# A two-helix minibinder for a DUF3795 domain-containing protein

The target is a DUF3795 domain-containing protein.

Target sequence: MGLEELKELKELTAPCGLDCFNCPFYLANDNEELRKQIQAGALSGGYTLSEGEAVCKGCRRENGLIPIRRTHELGLCKVYKCISLKDIESCADCSDFPCDNLHPWADLASVVPHNTKVYNLALIRKMGLEKWAQEKAKSVRETYFNHKFDI

Starting binder sequence: DKDEEEVLEFMAKWYFNYAEKLKEILEKVKDKEEKKKLKKKIKITLKIFKFSKRKLLKIKINN

In silico complex, binder last:
């Protein structure tokens, strides 16, 4: 992987271990059809998302204030703030790893019983960012969102 | 896959121990709402532990 590709990979991997480069909201920046599908899905669930809320550049490029946080005045992401105060690049570099800030709050915890944040961060710590991104990130995301595990 | 096995072993051990620690704290908590939140955290912690063990077993069987 070249230096520019590695830099982009670094920017598109959240400090909390989420693979922004695979996230539908990130991909929607370059895919109007996907953005409209996100908006339609939200509307069918009772939420109206503006065009700006249905995309995301990733928290590193958004400085911890992704669109939904800005428009709803939710403040800085706790993980983003934490790594900034500790002067580390990622929770993968944290001596207190893992911690409660990485616990899932997902409504899907009863259906998809794993914490992709901690699992991703642990894989990154073990195998490195590039290898994790190439070999594991997508399958981990598919497991979490596509309910591939029967647990 | 070797990397996944080691990560899953780490997670299983860590989350089992964390759940035991949370259970000890739960015995000392008196506030009803704090108790409810802590019980929910213990349940999620144990699900992560169980996921780690099931995935580890599945990987070892397929290897």
């Amino acid at each position: 992987m070249g230096l520019e590709e590695l830099k982009e990979l670094k920017e598109l991997t959240a400090p909390c271990g989420l693979d922004c480069f695979n996230c539908p909201f990130y991909l929607a920046n370059d895919n109007e059809e996907l953005r409209k599908q996100i908006q339609a899905g939200a509307l069918s669930g009772g939420y109206t998302l503006s065009e700006g809320e249905a995309v995301c550049k990733g928290c590193r490029r958004e400085n911890g204030l992704i669109p939904i946080r800005r428009t709803h005045e939710l403040g800085l992401c706790k993980v983003y703030k934490c790594i900034s105060l500790k002067d580390i690049e990622s929770c993968a570099d944290c001596s207190d790893f893992p911690c409660d800030n990485l616990h899932p709050w997902a409504d899907l915890a009863s259906v998809v019983p794993h914490n992709t944040k901690v699992y991703n961060l642990a894989l990154i710590r073990k195998m490195g960012l590039e290898k994790w991104a190439q070999e594991k990130a997508k399958s981990v995301r598919e497991t979490y969102f596509n309910h591939k595990f029967d647990i | 896959d070797k990397d996944e096995e080691e990560v899953l072993e780490f997670m299983a051990k860590w989350y089992f121990n964390y759940a035991e620690k949370l259970k000890e704290i739960l015995e000392k908590v008196k506030d009803k709402e704090e108790k409810k939140k802590l019980k929910k955290k213990i349940k999620i912690t144990l699900k992560i532990f169980k996921f780690s063990k099931r995935k580890l077993l599945k990987i070892k069987i397929n290897n």

All structures here are models, and every effect on binding is a prediction drawn from them, not a measurement.

## Contacts with the target's Pro98, Lys126 and C-terminus

The first design puts alanine in place of Trp14, which lies in the binder's first helix against the target's Pro98. Computed binding goes down sharply. Alanine only grazes the proline. Aromatic rings stack well on proline, and a methyl group probably cannot replace that surface.

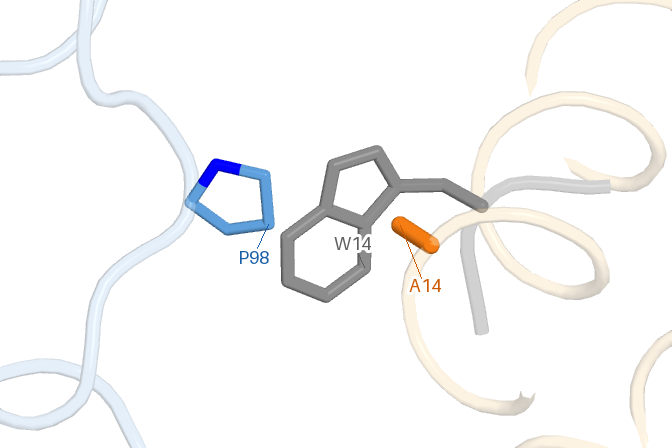
Alanine in place of Trp14 beside the target's Pro98, with the old side chain gray, the new one orange and target residues blue. The close-ups each come from a single predicted structure, whose polar contacts are dashed; some don't hold up in repeat predictions, and the text doesn't count them.

Next comes arginine in place of Glu6, a first-helix residue that packs against the target's Lys126 and forms a salt bridge with it. The substitution is computed to be unfavorable. Arginine still touches the lysine, but an attractive charge pair has become two positive charges, the likely cost.

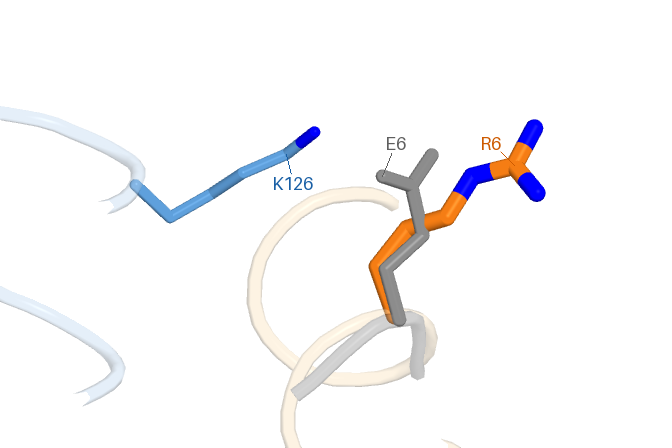
Arginine in place of Glu6, with the target's Lys126.

Glutamate in place of Asp1 is paired with phenylalanine in place of Arg54. At the binder's N-terminus, Asp1 forms a salt bridge with the target's Lys136, while Arg54, in the second helix, rests on the target's Ile151. The pair is predicted to destabilize the complex. Phe54 reaches the target's Phe149 as well as Ile151, but Glu1 holds no lasting contact. The lost bridge may outweigh the added packing, though neither substitution is tested alone.

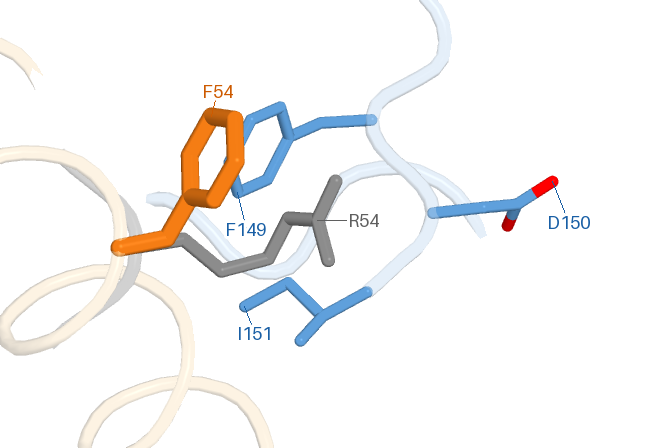
Phenylalanine in place of Arg54, with the target's Phe149, Asp150 and Ile151.

## The region around the target's Asp100

One design combines tyrosine in place of Met11, arginine in place of Tyr18 and tyrosine in place of Lys47. On the target, Met11 packs against Val118 and Tyr119, Tyr18 hydrogen-bonds to Asp100, and Lys47 touches Pro113. Computed binding falls steeply. The model finds no reliable placement for the binder, so contacts cannot show which substitution is responsible.

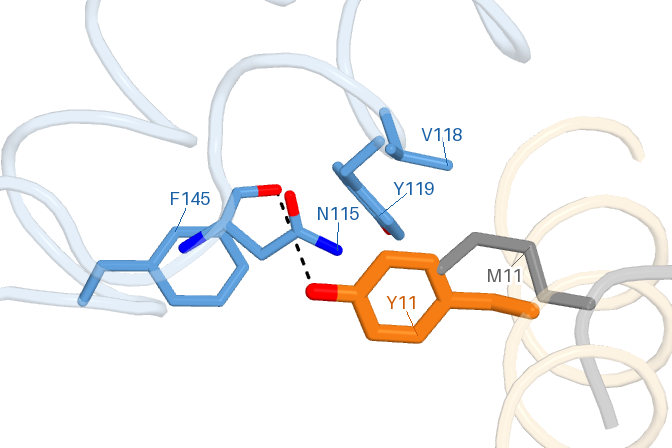
Tyrosine in place of Met11, with the target's Asn115, Val118, Tyr119 and Phe145.

Lysine in place of Glu6 and methionine in place of Tyr18 alter the partners of the target's Lys126 and Asp100, respectively. Together they are computed to be strongly unfavorable. The binder's position is again uncertain. Neither new side chain can make its predecessor's polar interaction, which may explain the decline.

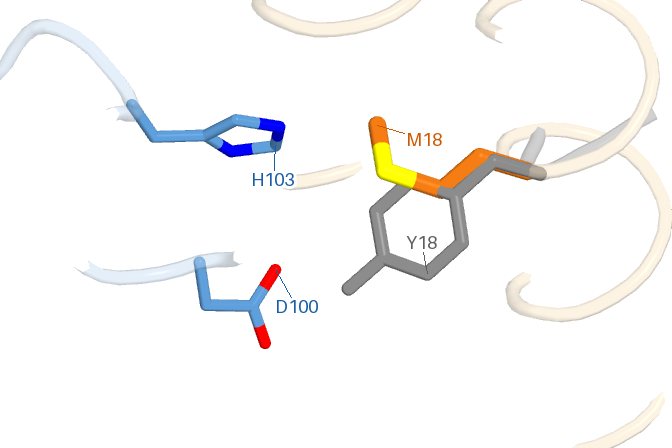
Methionine in place of Tyr18, overlaid on the earlier pose with the target's Asp100 and His103.

Tryptophan in place of Tyr18, on its own, changes the ring that hydrogen-bonds to the target's Asp100. Computed binding goes down. Tryptophan makes only glancing contact with the aspartate, suggesting that a ring is not enough here and that the reach of tyrosine's hydroxyl matters.

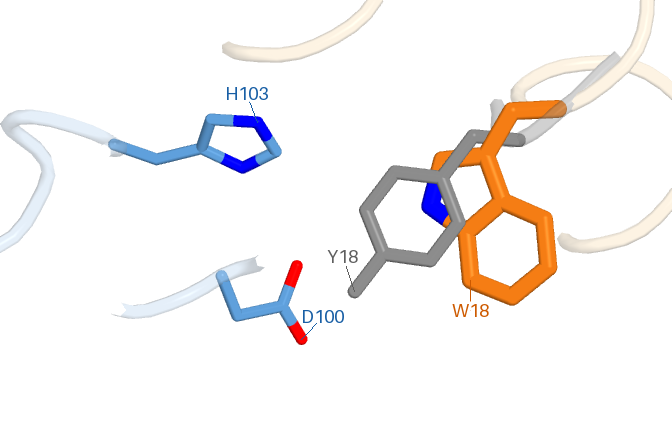
Tryptophan in place of Tyr18, with the target's Asp100 and His103.

## Along the target helix bearing Tyr119 and Lys126

The next design has tyrosine in place of Asp3, tryptophan in place of Val7 and leucine in place of Phe10. Asp3 touches the target's Lys126, Val7 nestles among its Tyr119, Ala122, Leu123 and Lys126, and Phe10 lies on its Phe97 and Pro98. The combination is predicted to destabilize the complex severely. No dependable binding arrangement emerges. Crowding at position 7 is plausible, but the other substitutions could contribute.

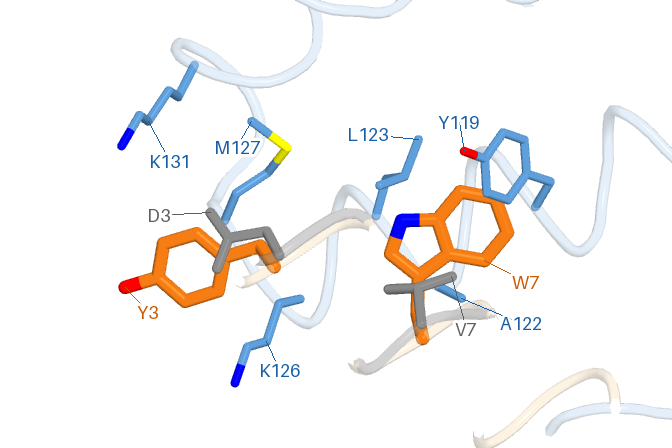
Tryptophan in place of Val7 and tyrosine in place of Asp3, overlaid on the earlier pose with the target's Tyr119, Ala122, Leu123, Lys126, Met127 and Lys131.

Lysine in place of Glu6 returns, now with methionine in place of Tyr15 and leucine in place of Phe51. The old residues contact the target's Lys126, Val118 and Ile151, respectively. This set is computed to be unfavorable. The binder sits differently: Lys6 meets the target's Pro98, Met15 lies on its Pro104, Trp105 and Pro113, and Leu51 brushes its Lys148 and Phe149. These contacts apparently do not make up for the original ones, including the salt bridge at position 6.

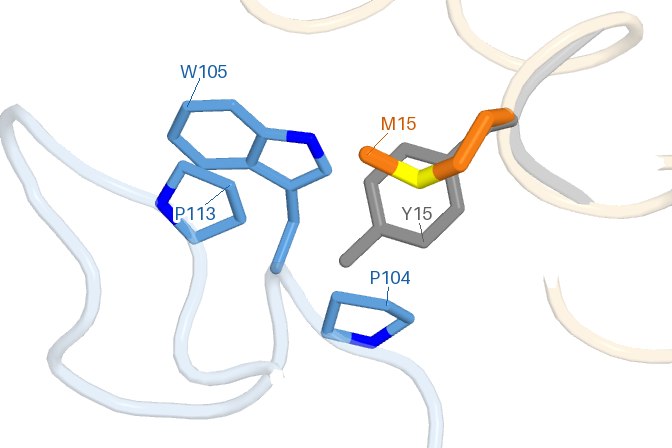
Methionine in place of Tyr15, with the old binder overlaid on the new pose near the target's Pro104, Trp105 and Pro113.

Aspartate in place of Glu6 comes with arginine in place of Lys55. Glu6 pairs with the target's Lys126, and Lys55, in the second helix, skims the target's Tyr119. Computed binding goes up, and this becomes the working design. Asp6 keeps the packing and the salt bridge, while Arg55 has no consistent partner in this comparison. Negative charge seems to suit position 6, but the contacts do not explain the gain or assign it to either substitution.

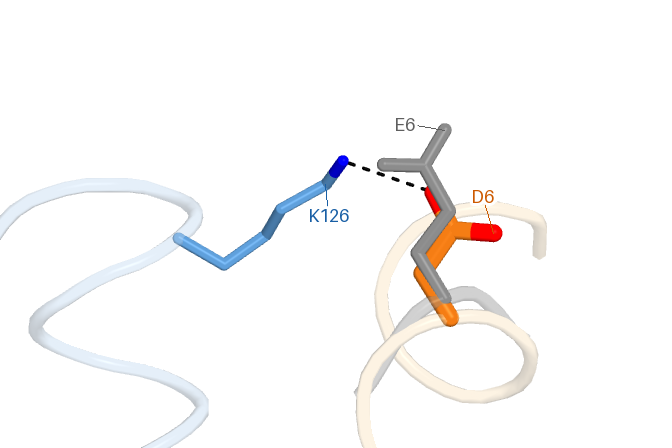
Aspartate in place of Glu6, with the target's Lys126.

The working design then receives tyrosine in place of Val7, the small residue enclosed by the target's Tyr119, Ala122, Leu123 and Lys126. A large drop in computed binding follows. As in the design containing Trp7, the binder cannot be placed with confidence. This time the substitution stands alone, supporting the idea that the site is too tight for an aromatic ring.

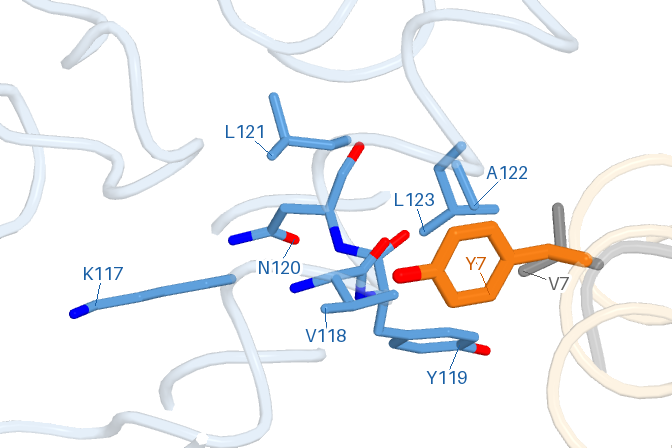
Tyrosine in place of Val7, overlaid on the earlier pose with target residues Lys117 through Leu123.

Glutamine in place of Glu4 changes a residue that hydrogen-bonds to the target's Tyr119 and packs against its Lys136. It is predicted to destabilize the complex. Both contacts survive, although binder Ile48 loses its packing on the target's Pro104. Since the side chains are similar in shape, losing a negative charge near Lys136 is a reasonable explanation.

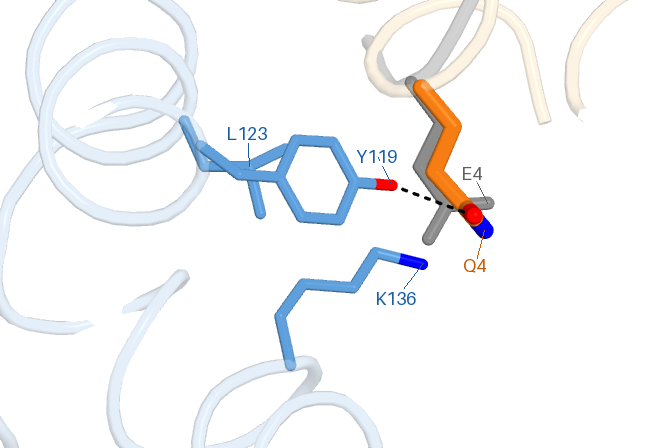
Glutamine in place of Glu4, with the target's Tyr119, Leu123 and Lys136.

## The target's Pro98 loop and C-terminal patch

Tyrosine in place of Trp14 offers a different ring to the target's Pro98. The substitution is computed to be favorable and joins Asp6 and Arg55 in the working design. Tyr14 keeps the packing and adds a hydrogen bond to the proline's backbone. Binder Asp3 gains contacts with the target's Met127 and Lys131, and binder Tyr15 hydrogen-bonds to its His103, while binder Glu4, Phe10 and Ile44 lose some packing. A ring with a polar tip probably serves both the proline's face and its exposed carbonyl.

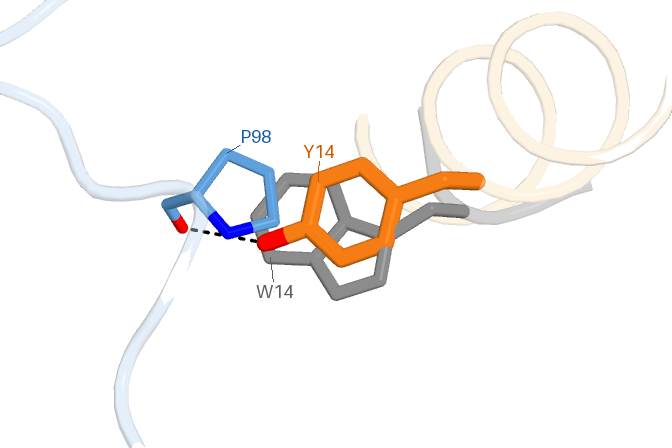
Tyrosine in place of Trp14, with the target's Pro98.

Asparagine in place of Tyr14 follows, at the position that now both packs on and hydrogen-bonds to the target's Pro98. Computed binding goes down a great deal. Asparagine touches the proline without the hydrogen bond, and binder Asp3, Tyr15 and Arg55 also lose polar contacts. Like alanine, it presumably offers too little surface and reach.

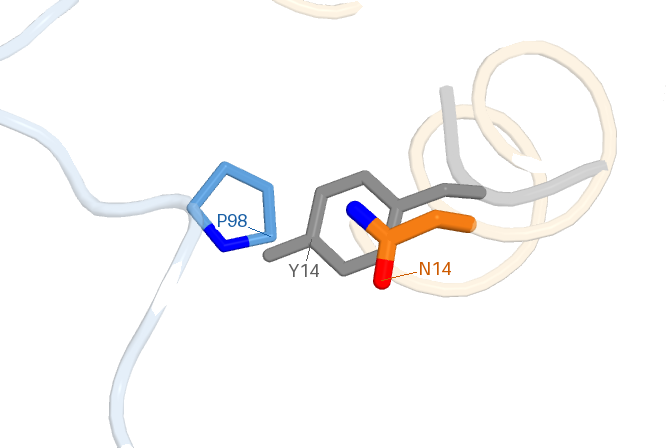
Asparagine in place of Tyr14, with the target's Pro98.

Another design takes glutamate in place of Asp1, phenylalanine in place of Lys41 and tyrosine in place of Phe51. Asp1 pairs with the target's Lys136, close to its like-charged Glu135. Lys41, in the second helix, forms a salt bridge with the target's Asp100 and touches its Trp105, while Phe51 lies against its Tyr119, Phe149 and Ile151. The result is computed to be highly unfavorable. On the target, Glu1 only brushes Lys136, Phe41 packs on His103 and Trp105, and Tyr51 trades Tyr119 for His114. Losing both salt bridges is a likely cause, though the effects cannot be separated.

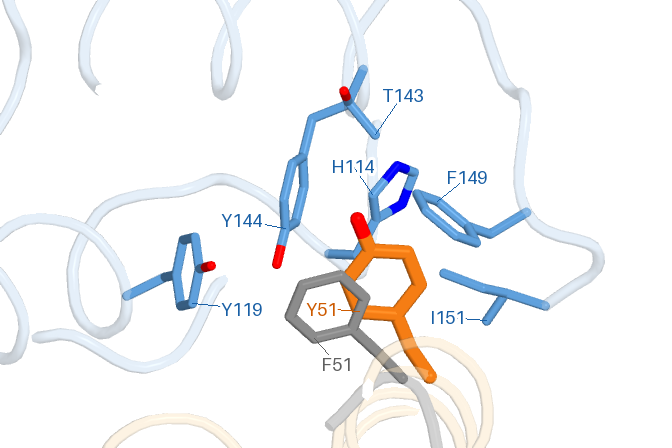
Tyrosine in place of Phe51, with the target's His114, Tyr119, Thr143, Tyr144, Phe149 and Ile151.

Serine in place of Thr45, which lightly touches the target's Trp105, accompanies tyrosine in place of Phe51, on the target's Tyr119, Phe149 and Ile151. Computed binding declines. Ser45 keeps the faint contact, and Tyr51 exchanges the target's Tyr119 for Thr143. Binder Phe10 and Met11 gain packing, while Asp3 and Arg55 lose polar contacts. These mixed changes give no clear cause.

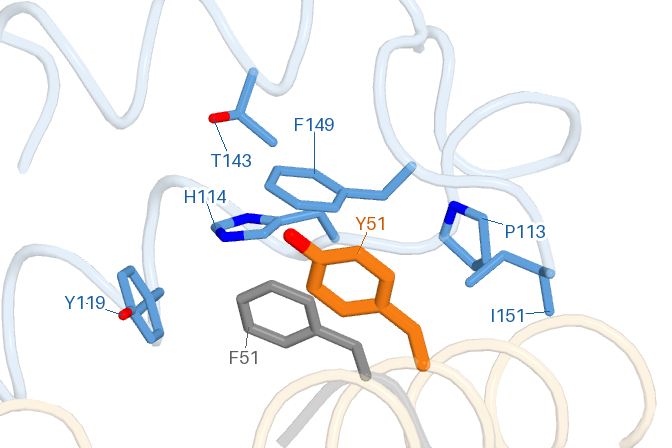
Tyrosine in place of Phe51, with the target's Pro113, His114, Tyr119, Thr143, Phe149 and Ile151.

Isoleucine in place of Tyr14 is combined with arginine in place of Lys50 and glutamine in place of Arg54. Tyr14 packs on and hydrogen-bonds to the target's Pro98, Lys50 has no regular partner, and Arg54 grazes the target's Ile151. The design is predicted to destabilize the complex greatly. Ile14 packs on the proline without a hydrogen bond, and neither Arg50 nor Gln54 settles against the target. Position 14 is the main suspect, since the other nonaromatic residues there also fare poorly.

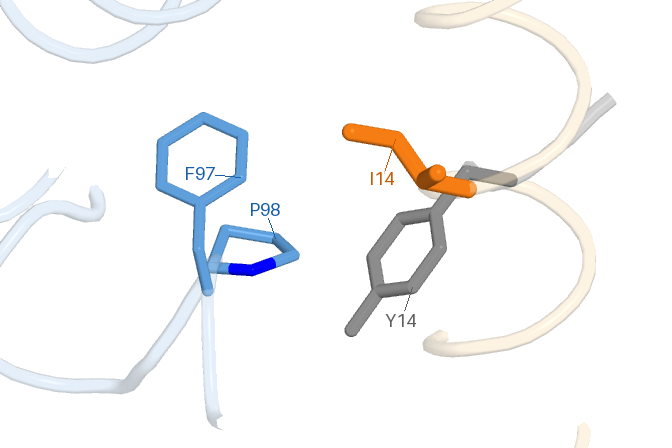
Isoleucine in place of Tyr14, with the target's Phe97 and Pro98.

Tryptophan in place of Phe10 arrives with threonine in place of Ala12 and tyrosine in place of Phe51. Phe10 touches the target's Phe97, Ala12 makes no persistent contact, and Phe51 rests on the target's Tyr119, Phe149 and Ile151. The trio is predicted to stabilize the complex and enters the working design. Trp10 spans the target's Phe97, Pro98, Val118 and Ala122, Thr12 has no steady partner, and Tyr51 keeps only Ile151. Broader hydrophobic coverage by tryptophan is a plausible source of the gain, but no design isolates it.

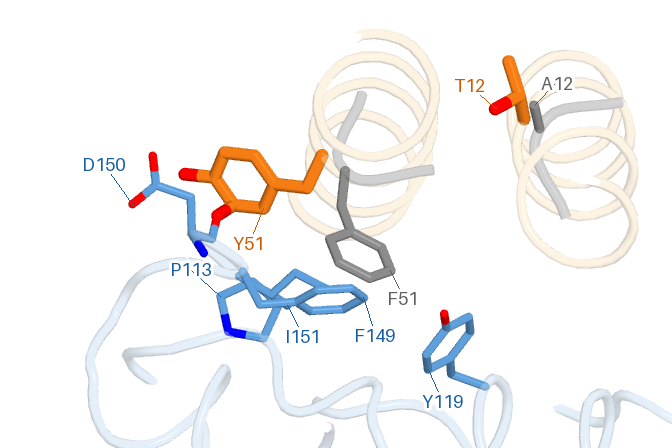
Tyrosine in place of Phe51 and threonine in place of Ala12, with the target's Pro113, Tyr119, Phe149, Asp150 and Ile151.

## The interface as a whole

This last design is the best overall, carrying Asp6, Trp10, Thr12, Tyr14, Tyr51 and Arg55. Its computed binding is far above that of the starting binder, and its interface is predicted with confidence.

Final binder sequence: DKDEEDVLEWMTKYYFNYAEKLKEILEKVKDKEEKKKLKKKIKITLKIFKYSKRRLLKIKINN

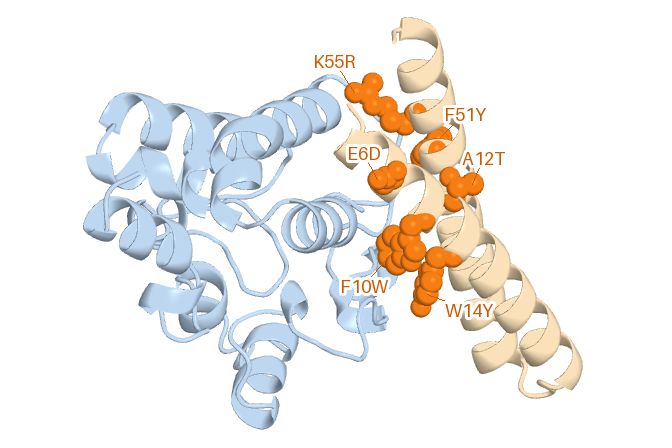
The final complex, with the target pale blue, the binder pale orange and side chains that differ from the start as orange spheres.

The predictions favor a first helix with acidic residues at binder positions 1, 4 and 6, facing the target's Lys136 and Lys126, and a compact hydrophobic residue at 7. Aromatic rings suit the middle of that helix: tyrosine at 14 on the target's Pro98, tyrosine at 18 reaching its Asp100, and probably tryptophan at 10. Binder Met11 and Tyr15 add packing on the target's Tyr119 and Val118.

In the second helix, the modeled interface uses Lys41 against the target's Asp100, Ile44 and Ile48 on its Pro104, and an aromatic residue at 51 on its Ile151. Binder Arg54 and Arg55 meet the target's Asp150 and Phe149. The individual value of these contacts is less certain, as is that of Thr12.

The predictions argue against a bulky ring at binder position 7, positive charge at 6, loss of charge at 4, a nonaromatic residue at 14 and replacement of Tyr18. They also caution against giving up salt bridges for extra packing.